# Varying a nanobody against a bacterial deoxynucleoside kinase

The starting design is a nanobody (VHH) that sits across strands and neighbouring helices of a bacterial deoxynucleoside kinase. All structures and binding effects here are computed, not measured, and reflect how a structure prediction model rates the interface.

Target: MQENPYYLVIAGNIGVGKTTLTQIIEKKLGWTPYYEKVVENPYLANFYKDMARWSFHSQIFFLTQRFKSHLNFQNAGTPIVQDRSIFEDAEVFAENLYRQNLMEKQDYATYRDLYETMVQTIRSPDLILYLKASPWTLLSRIRKRWRDVERNIDKEYLFQLNLRYDYWIRKIESKFPVLMVETDQNDLLKDIEWRDKILDAILEHYRIQIRTN

Starting nanobody: AVQLQASGGGFVQPGGSLRLSCAASGFQVSTYTFGWFRQAPGKEREFVSYILALTTMTYYEDSVKGRFTISRDNSKNTVYLQMNSLRAEDTATYYCAASPFIIMSRNEWDYDYWGQGTQVTVSS

Folding the sequences together gives this model.
């Protein structure tokens, strides 16, 4: 009996298909999903209209919600799959806003201090699965979903996030197991054989991890 | 120094077989994802196959599926591409490539290290 359940994070940029893969893992493997909260970020629409003004507010809201999610699944009795993690909120989204001069230095310093304090109290993932796509593919996928708040996303912002994700993944690969999946030419719903290969790769790591724990 | 050395190319008749080798030095083949790519004269380099790091998981381009087999021999620190039922359209320079990531990708720019090409010519 495993003392701590297997913990999988699905990571990737806006529009890459994280929620779809999380649903597939729930349905096919029976793992407990933790989706990005349905409760709307009250700052999100304003953030997309005026990033500099609303960056800190929006990021604090996401950080708080993600931390609550991490606290809630500590007692899960089955393997879990999380749709976007607290690590991405800080290391990709908040960091990008700061480096693009869209978050003030003092605000970012406070954000980092809070984030680092929170992380000390939570488990590390057993595997991070990073869904990779070009910014052009991401834009196409976002437009197909017809969600008002995402339709107006700045293309340059999406490009910057893509670069930041690649930097973050390269930085952590020596510390955490990472599985990267390039998705530009594939559809999680239509390409069943390709999708099943992803599930097989996850399961192979899961079986190895159980035997060594 | 990370180095890859591809070998085993040659001239073969249609329906024949060849085995390509990709010998690695500077790292263990078990910890890297390996890909085979090929480039025919006047064409873009195209994906052939990969074997995923730390696993036995493989993936093949549709036109070679069932005919080609990628494999790894950890004791010899070598990755192989067994090519059976060769056709004229398989004529190309074949390249092996490696990534330090566990990465499921057909894109050549996702592979950090590249071997010299080895020529495969299939002709009657």
């Amino acid at each position: 009996m495993q003392e701590n359940p297997y913990y999988l994070v699905i990571a990737g940029n806006i529009g890459v298909g994280k929620t779809t893969l999380t649903q597939i893992i729930e349905k096919k493997l029976g793992w407990t999903p933790y989706y990005e909260k349905v409760v709307e970020n009250p700052y999100l629409a304003n953030f997309y209209k005026d990033m500099a003004r609303w960056s800190f507010h929006s990021q604090i809201f996401f950080l708080t919600q993600r931390f609550k999610s991490h606290l809630n699944f500590q007692n899960a009795g089955t393997p879990i799959v999380q749709d976007r993690s607290i690590f991405e909120d800080a290391e990709v989204f908040a960091e990008n806003l700061y480096r693009q001069n869209l978050m003030e230095k003092q605000d970012y310093a406070t954000y980092r201090d809070l984030y680092e304090t929170m992380v000390q109290t939570i488990r590390s993932p057993d595997l991070i699965l990073y869904l990779k796509a070009s910014p052009w593919t991401l834009l196409s996928r976002i437009r197909k979903r017809w969600r008002d708040v995402e339709r107006n996303i700045d293309k340059e912002y999406l490009f910057q996030l893509n670069l930041r994700y690649d930097y973050w993944i390269r930085k952590i690969e020596s510390k955490f197991p990472v599985l990267m999946v390039e998705t530009d030419q594939n559809d999680l719903l239509k390409d069943i054989e390709w999708r099943d290969k992803i599930l097989d790769a996850i399961l192979e790591h899961y079986r190895i991890q159980i035997r060594t724990n | 120094a990370v180095q890859l050395q591809a070998s085993g190319g040659g001239f073969v008749q249609p329906g024949g077989s060849l085995r390509l080798s990709c010998a690695a030095s500077g790292f263990q083949v078990s910890t890297y994802t390996f890909g085979w790519f090929r480039q025919a004269p006047g064409k873009e380099r195209e994906f052939v196959s990969y074997i995923l790091a730390l696993t036995t998981m493989t993936y093949y381009e549709d036109s070679v599926k069932g005919r080609f087999t990628i494999s790894r021999d950890n004791s010899k620190n070598t990755v192989y591409l067994q090519m059976n039922s060769l056709r004229a359209e398989d004529t190309a320079t074949y390249y092996c490539a490696a990534s330090p990531f566990i990465i499921m990708s057909r894109n050549e720019w996702d592979y950090d290290y590249w071997g010299q090409g080895t020529q495969v010519t299939v002709s009657s």

Numbering is sequential along each chain, without an antibody scheme. The binder's CDR3 lies along a target strand, with I102 and M104 making backbone hydrogen bonds to it. CDR2 rests on the helix carrying target K197 and E204, while binder K65 and D110 form salt bridges with target E193 and K132, respectively.

Each trial mutates the best design so far, the incumbent, and its mutations carry forward only if it outranks that design.

## Trial 1: R106N

Binder R106, in CDR3, hydrogen-bonds to target N186. With asparagine here, predicted affinity is about level. N106 loses that bond and only grazes target E182 and Q185, while binder Y59 gains contact with target K197. The hydrogen bond appears dispensable.

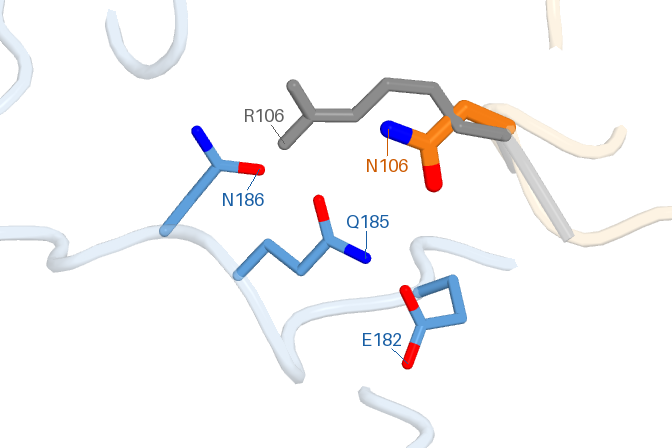
R106N near target E182, Q185 and N186, with the old side chain gray, the new one orange and target residues blue. Throughout, dashed lines are the polar contacts of just the one model drawn; only those that persist from model to model count as bonds in the text.

## Trial 2: F34M and M104I

F34, in CDR1, has no steady target contact, whereas binder M104 nestles against target L179, V181, K197 and I198. The double mutant is a poorer predicted binder. I104 keeps the backbone bonds but no longer reaches K197, and binder Y59 and R106 lose their contacts with target W194 and N186. Branched isoleucine may fit less well, though this trial cannot separate the mutations.

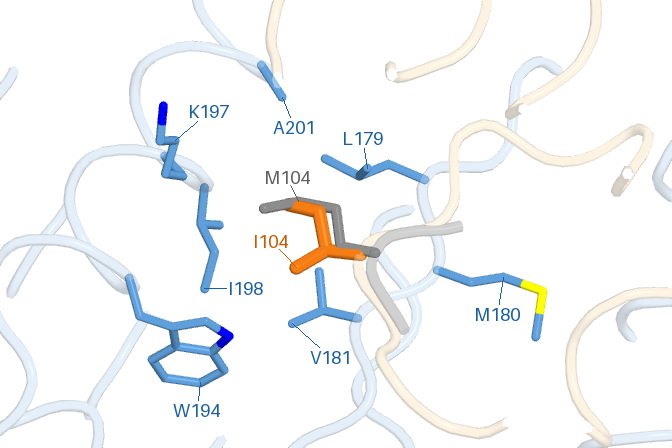
M104I among target L179, V181, K197 and I198.

## Trial 3: Y59F and I103G

Binder Y59 leans on target W194, and binder I103 on target M180. The modelled interface deteriorates sharply, and the nanobody cannot be placed reliably. Glycine removes a hydrophobic side chain and may loosen CDR3, but loss of the tyrosine hydroxyl could also matter.

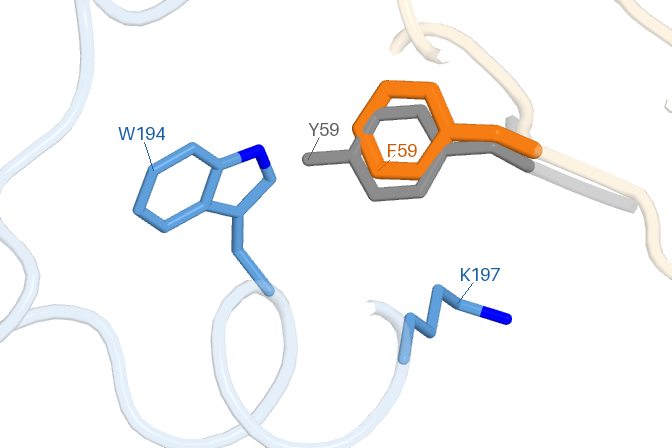
Y59F beside target W194 and K197.

## Trial 4: Q28T

Q28, in CDR1, makes no lasting contact with the kinase. The variant is comparable by the score. Threonine is equally unengaged, which probably explains the tie. Elsewhere, binder N107 gains a hydrogen bond to target Q185, and binder I102 loses its packing against target L179.

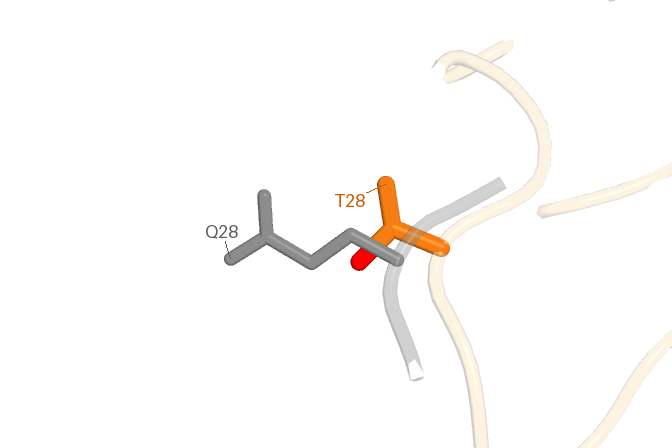
Q28T, with no target residue near enough to draw.

## Trial 5: T56D

In CDR2, T56 just brushes target E204. Predicted affinity hardly moves. Aspartate finds no steady partner, suggesting that this position contributes little, although binder Y59 and N107 pick up contacts with target K197 and Q185.

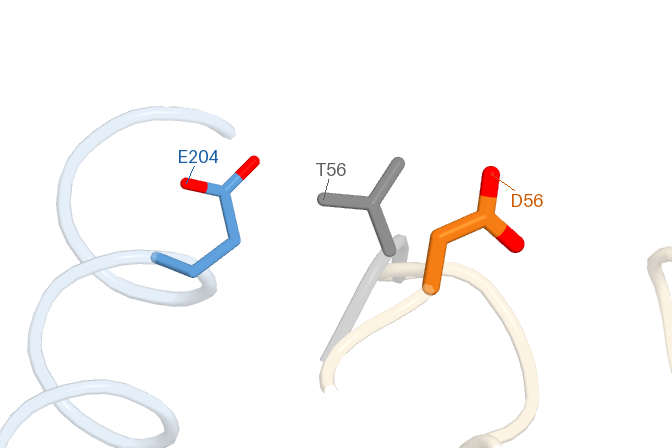
T56D near target E204.

## Trial 6: M104F

Binder M104 fits among target L179, V181, K197 and I198 while its backbone pairs with M180 and E182. Phenylalanine makes a much poorer predicted binder, with no dependable binding arrangement. A rigid ring may be too bulky for a site that accommodates flexible methionine.

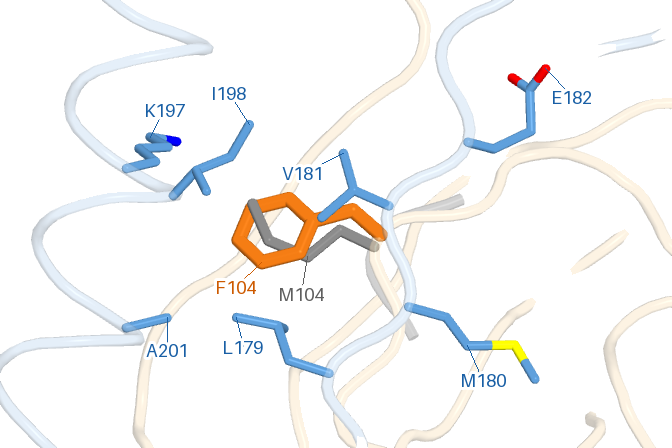
M104F among target L179, V181, K197 and I198.

## Trial 7: L54M and S105R

L54, in CDR2, lightly touches target E204 and I208, and S105, in CDR3, rests against target E182. Predicted affinity falls steeply. The complex is too uncertain for contacts to explain why. Arginine might crowd the paired strands, but either mutation could be responsible.

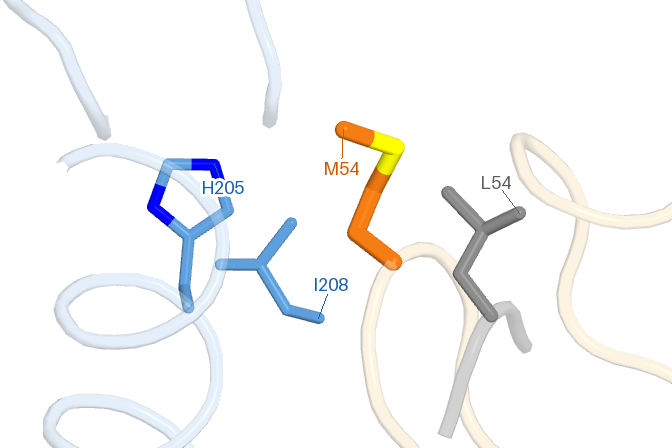
L54M near target H205 and I208.

## Trial 8: F101R and M104I

Binder F101 lies against target R170, E173 and M180, while binder M104 occupies its site between strand and helix. The pair is inferior by the score. R101 forms a salt bridge with E173 but approaches the like-charged R170, and I104 again loses target K197. Either change could plausibly carry a cost.

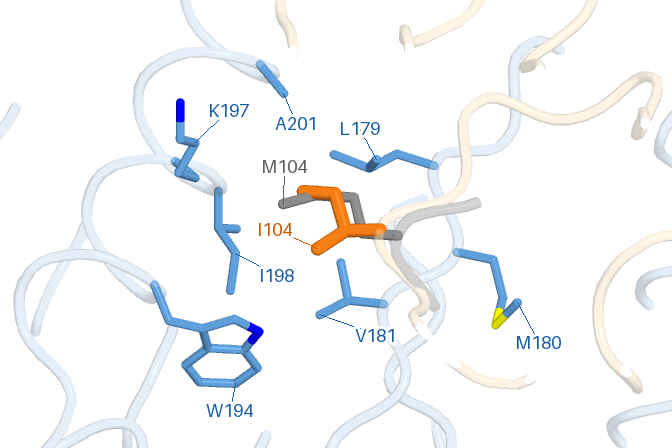
M104I with target L179, V181, K197 and I198.

## Trial 9: M57Y

M57, in CDR2, spans target K197, D200 and A201. Tyrosine is far inferior by the score and leaves the nanobody's placement unresolved. There may be too little room against the helix for an aromatic ring.

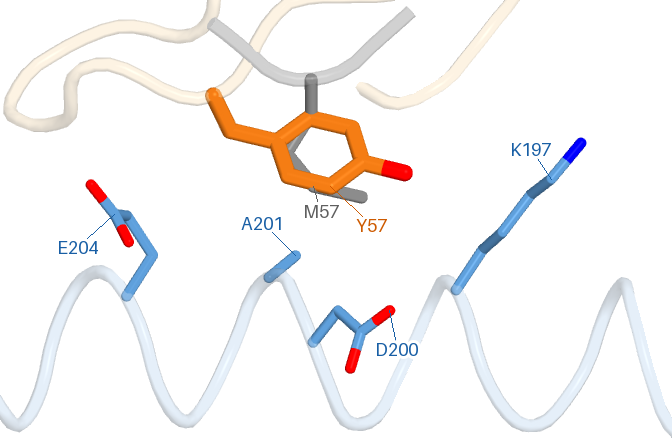
M57Y beside target K197, D200, A201 and E204.

## Trial 10: D110P

Binder D110 pairs its negative charge with target K132. With proline, the modelled interface deteriorates severely, and no trustworthy complex emerges. Proline cannot make the salt bridge and also constrains the backbone, so both charge and loop shape may be involved.

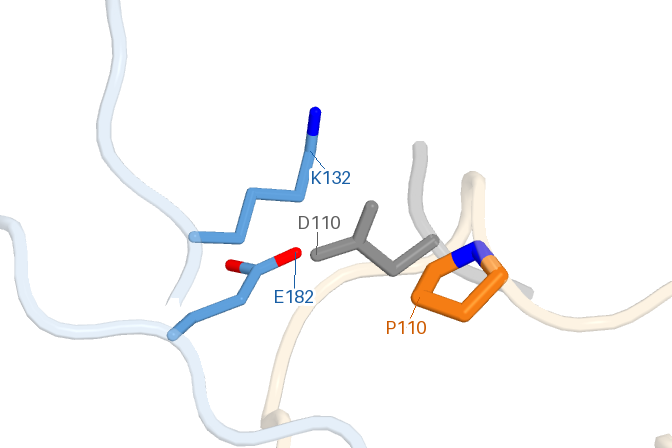
D110P near target K132 and E182.

## Trial 11: F101R

This time binder F101, which contacts target R170, E173 and M180, changes alone. Predicted affinity rises, and the variant becomes the incumbent. R101 packs against R170 and E173 and forms a salt bridge with the latter, which apparently outweighs repulsion from R170. Binder D110 also gains contact with M180. By comparison, the loss in trial 8 points to M104I.

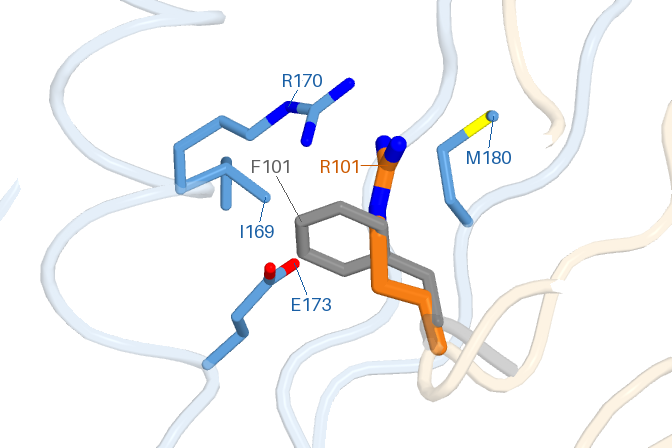
F101R among target I169, R170, E173 and M180.

## Trial 12: I103F and D112K

In the incumbent's CDR3, I103 touches target M180 and D112 forms a salt bridge with target R170. This variant is a far poorer predicted binder, and its geometry is uncertain. Lysine could repel R170 and phenylalanine could crowd M180, but neither effect is isolated.

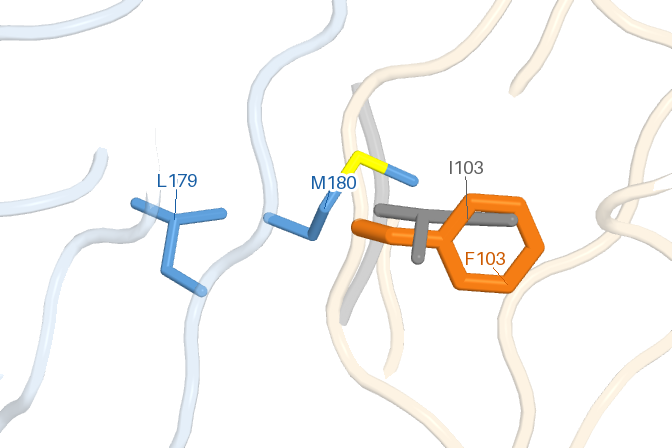
I103F beside target L179 and M180.

## Trial 13: T55G

T55, in CDR2, sits against target E204. The modelled interface improves greatly, so T55G joins F101R in the incumbent. Glycine itself scarcely meets E204, but neighbouring binder L54 now settles onto target A201, E204 and H205, while binder M57 loses target K197. Removing the side chain and freeing the backbone probably lets the loop seat its leucine on the helix.

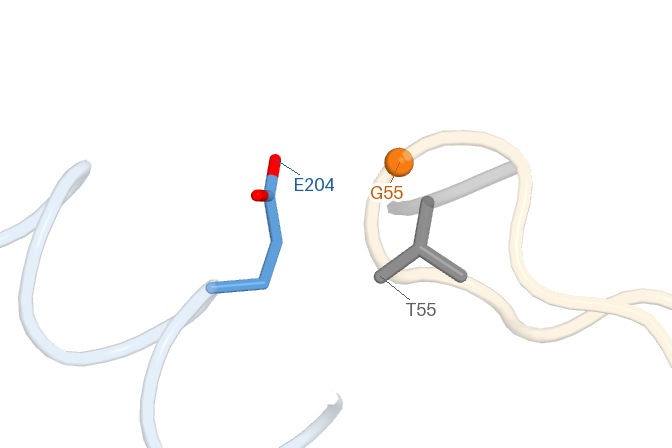
T55G beside target E204.

## Trial 14: L52I and M57V

Binder L52 skims target A201, and binder M57 now contacts target D200 and A201. The double mutant is superior by the score, and both mutations carry forward. I52 remains peripheral, whereas V57 keeps methionine's contacts and recovers target K197. Binder R101 also regains packing against target R170. Compact valine may suit this helix face, consistent with tyrosine's poor showing, but the credit belongs to the pair.

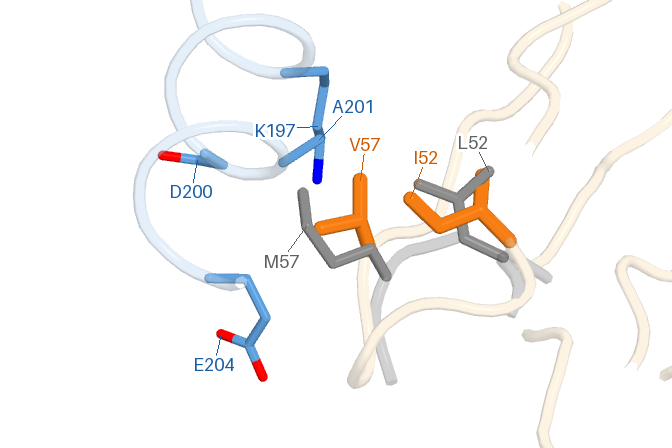
M57V and L52I near target K197, D200, A201 and E204.

## Trial 15: D110E

Binder D110 forms its salt bridge with target K132 and touches target M180. Glutamate gives an essentially equivalent predicted binder, so aspartate stays. E110 preserves those contacts and adds a salt bridge to target R170. Either acid seems adequate, and an extra charge pair need not bring a net gain.

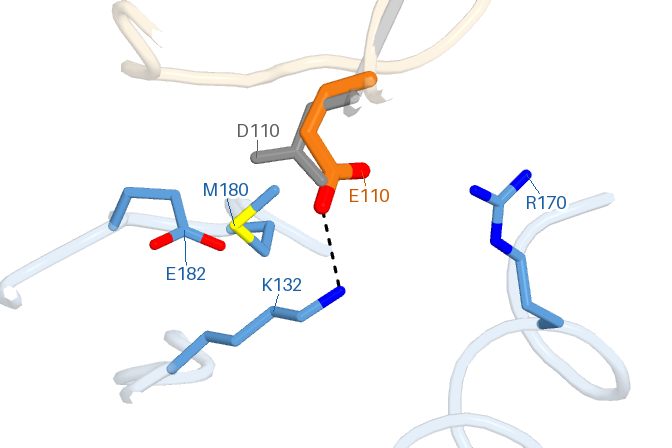
D110E among target K132, R170, M180 and E182.

## Trial 16: I102R and D110V

Binder I102 rests on target L179 and bonds to the M180 backbone, while binder D110 engages target K132 and M180. Predicted affinity falls. R102 retains isoleucine's contacts and adds target V178, but V110 loses the salt bridge and only grazes M180 and E182. Binder S105 gains a hydrogen bond to target E182, and binder L54 loses target E204. The missing salt bridge is a likely cause, though the mutations are not tested separately.

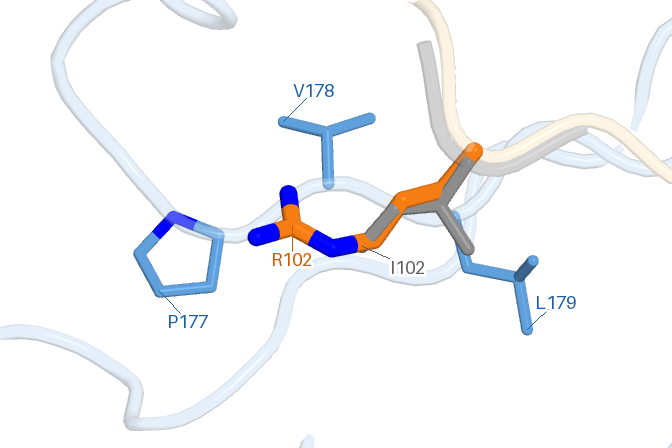
I102R beside target P177, V178 and L179.

## The final design

The best design is the incumbent from trial 14, carrying L52I, T55G, M57V and F101R. It is a far better predicted binder than the start, and its interface is modelled with confidence.

Final nanobody: AVQLQASGGGFVQPGGSLRLSCAASGFQVSTYTFGWFRQAPGKEREFVSYIIALGTVTYYEDSVKGRFTISRDNSKNTVYLQMNSLRAEDTATYYCAASPRIIMSRNEWDYDYWGQGTQVTVSS

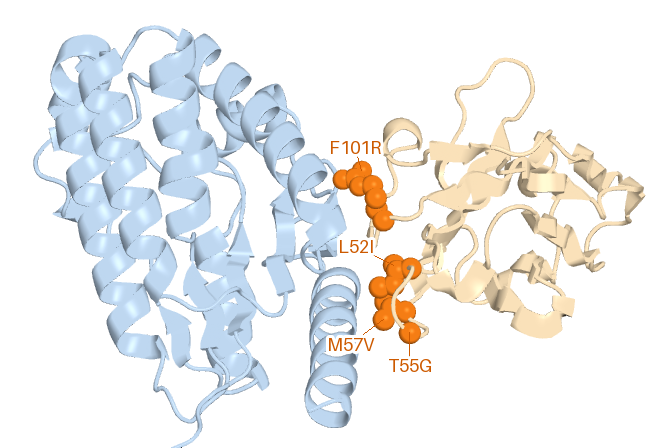
The whole final complex, with the target pale blue, the binder pale orange and side chains that differ from the start as orange spheres.

## What this target wants from a binder

The predictions favor a CDR3 whose backbone pairs with target M180 and E182, supported by hydrophobic side chains at binder positions 102 to 104. At 104, flexible methionine is preferred to isoleucine or phenylalanine. Around this core they favor complementary charges: arginine at binder 101 for target E173, and an acid at binder 110 for target K132.

Against the target helix, they favor glycine at binder 55, with L54 lying on target E204 and H205, and compact valine at binder 57, tested together with I52. Binder Y59 and K65 retain their contacts with target W194 and E193. Binder positions 28, 56 and 106 tolerate the substitutions tried, without benefit.

The predictions disfavor aromatic rings at binder 57 or 104 and proline at 110. Glycine or phenylalanine at 103, arginine at 105, valine at 110 and lysine at 112 also warrant caution, although each appears only alongside another mutation.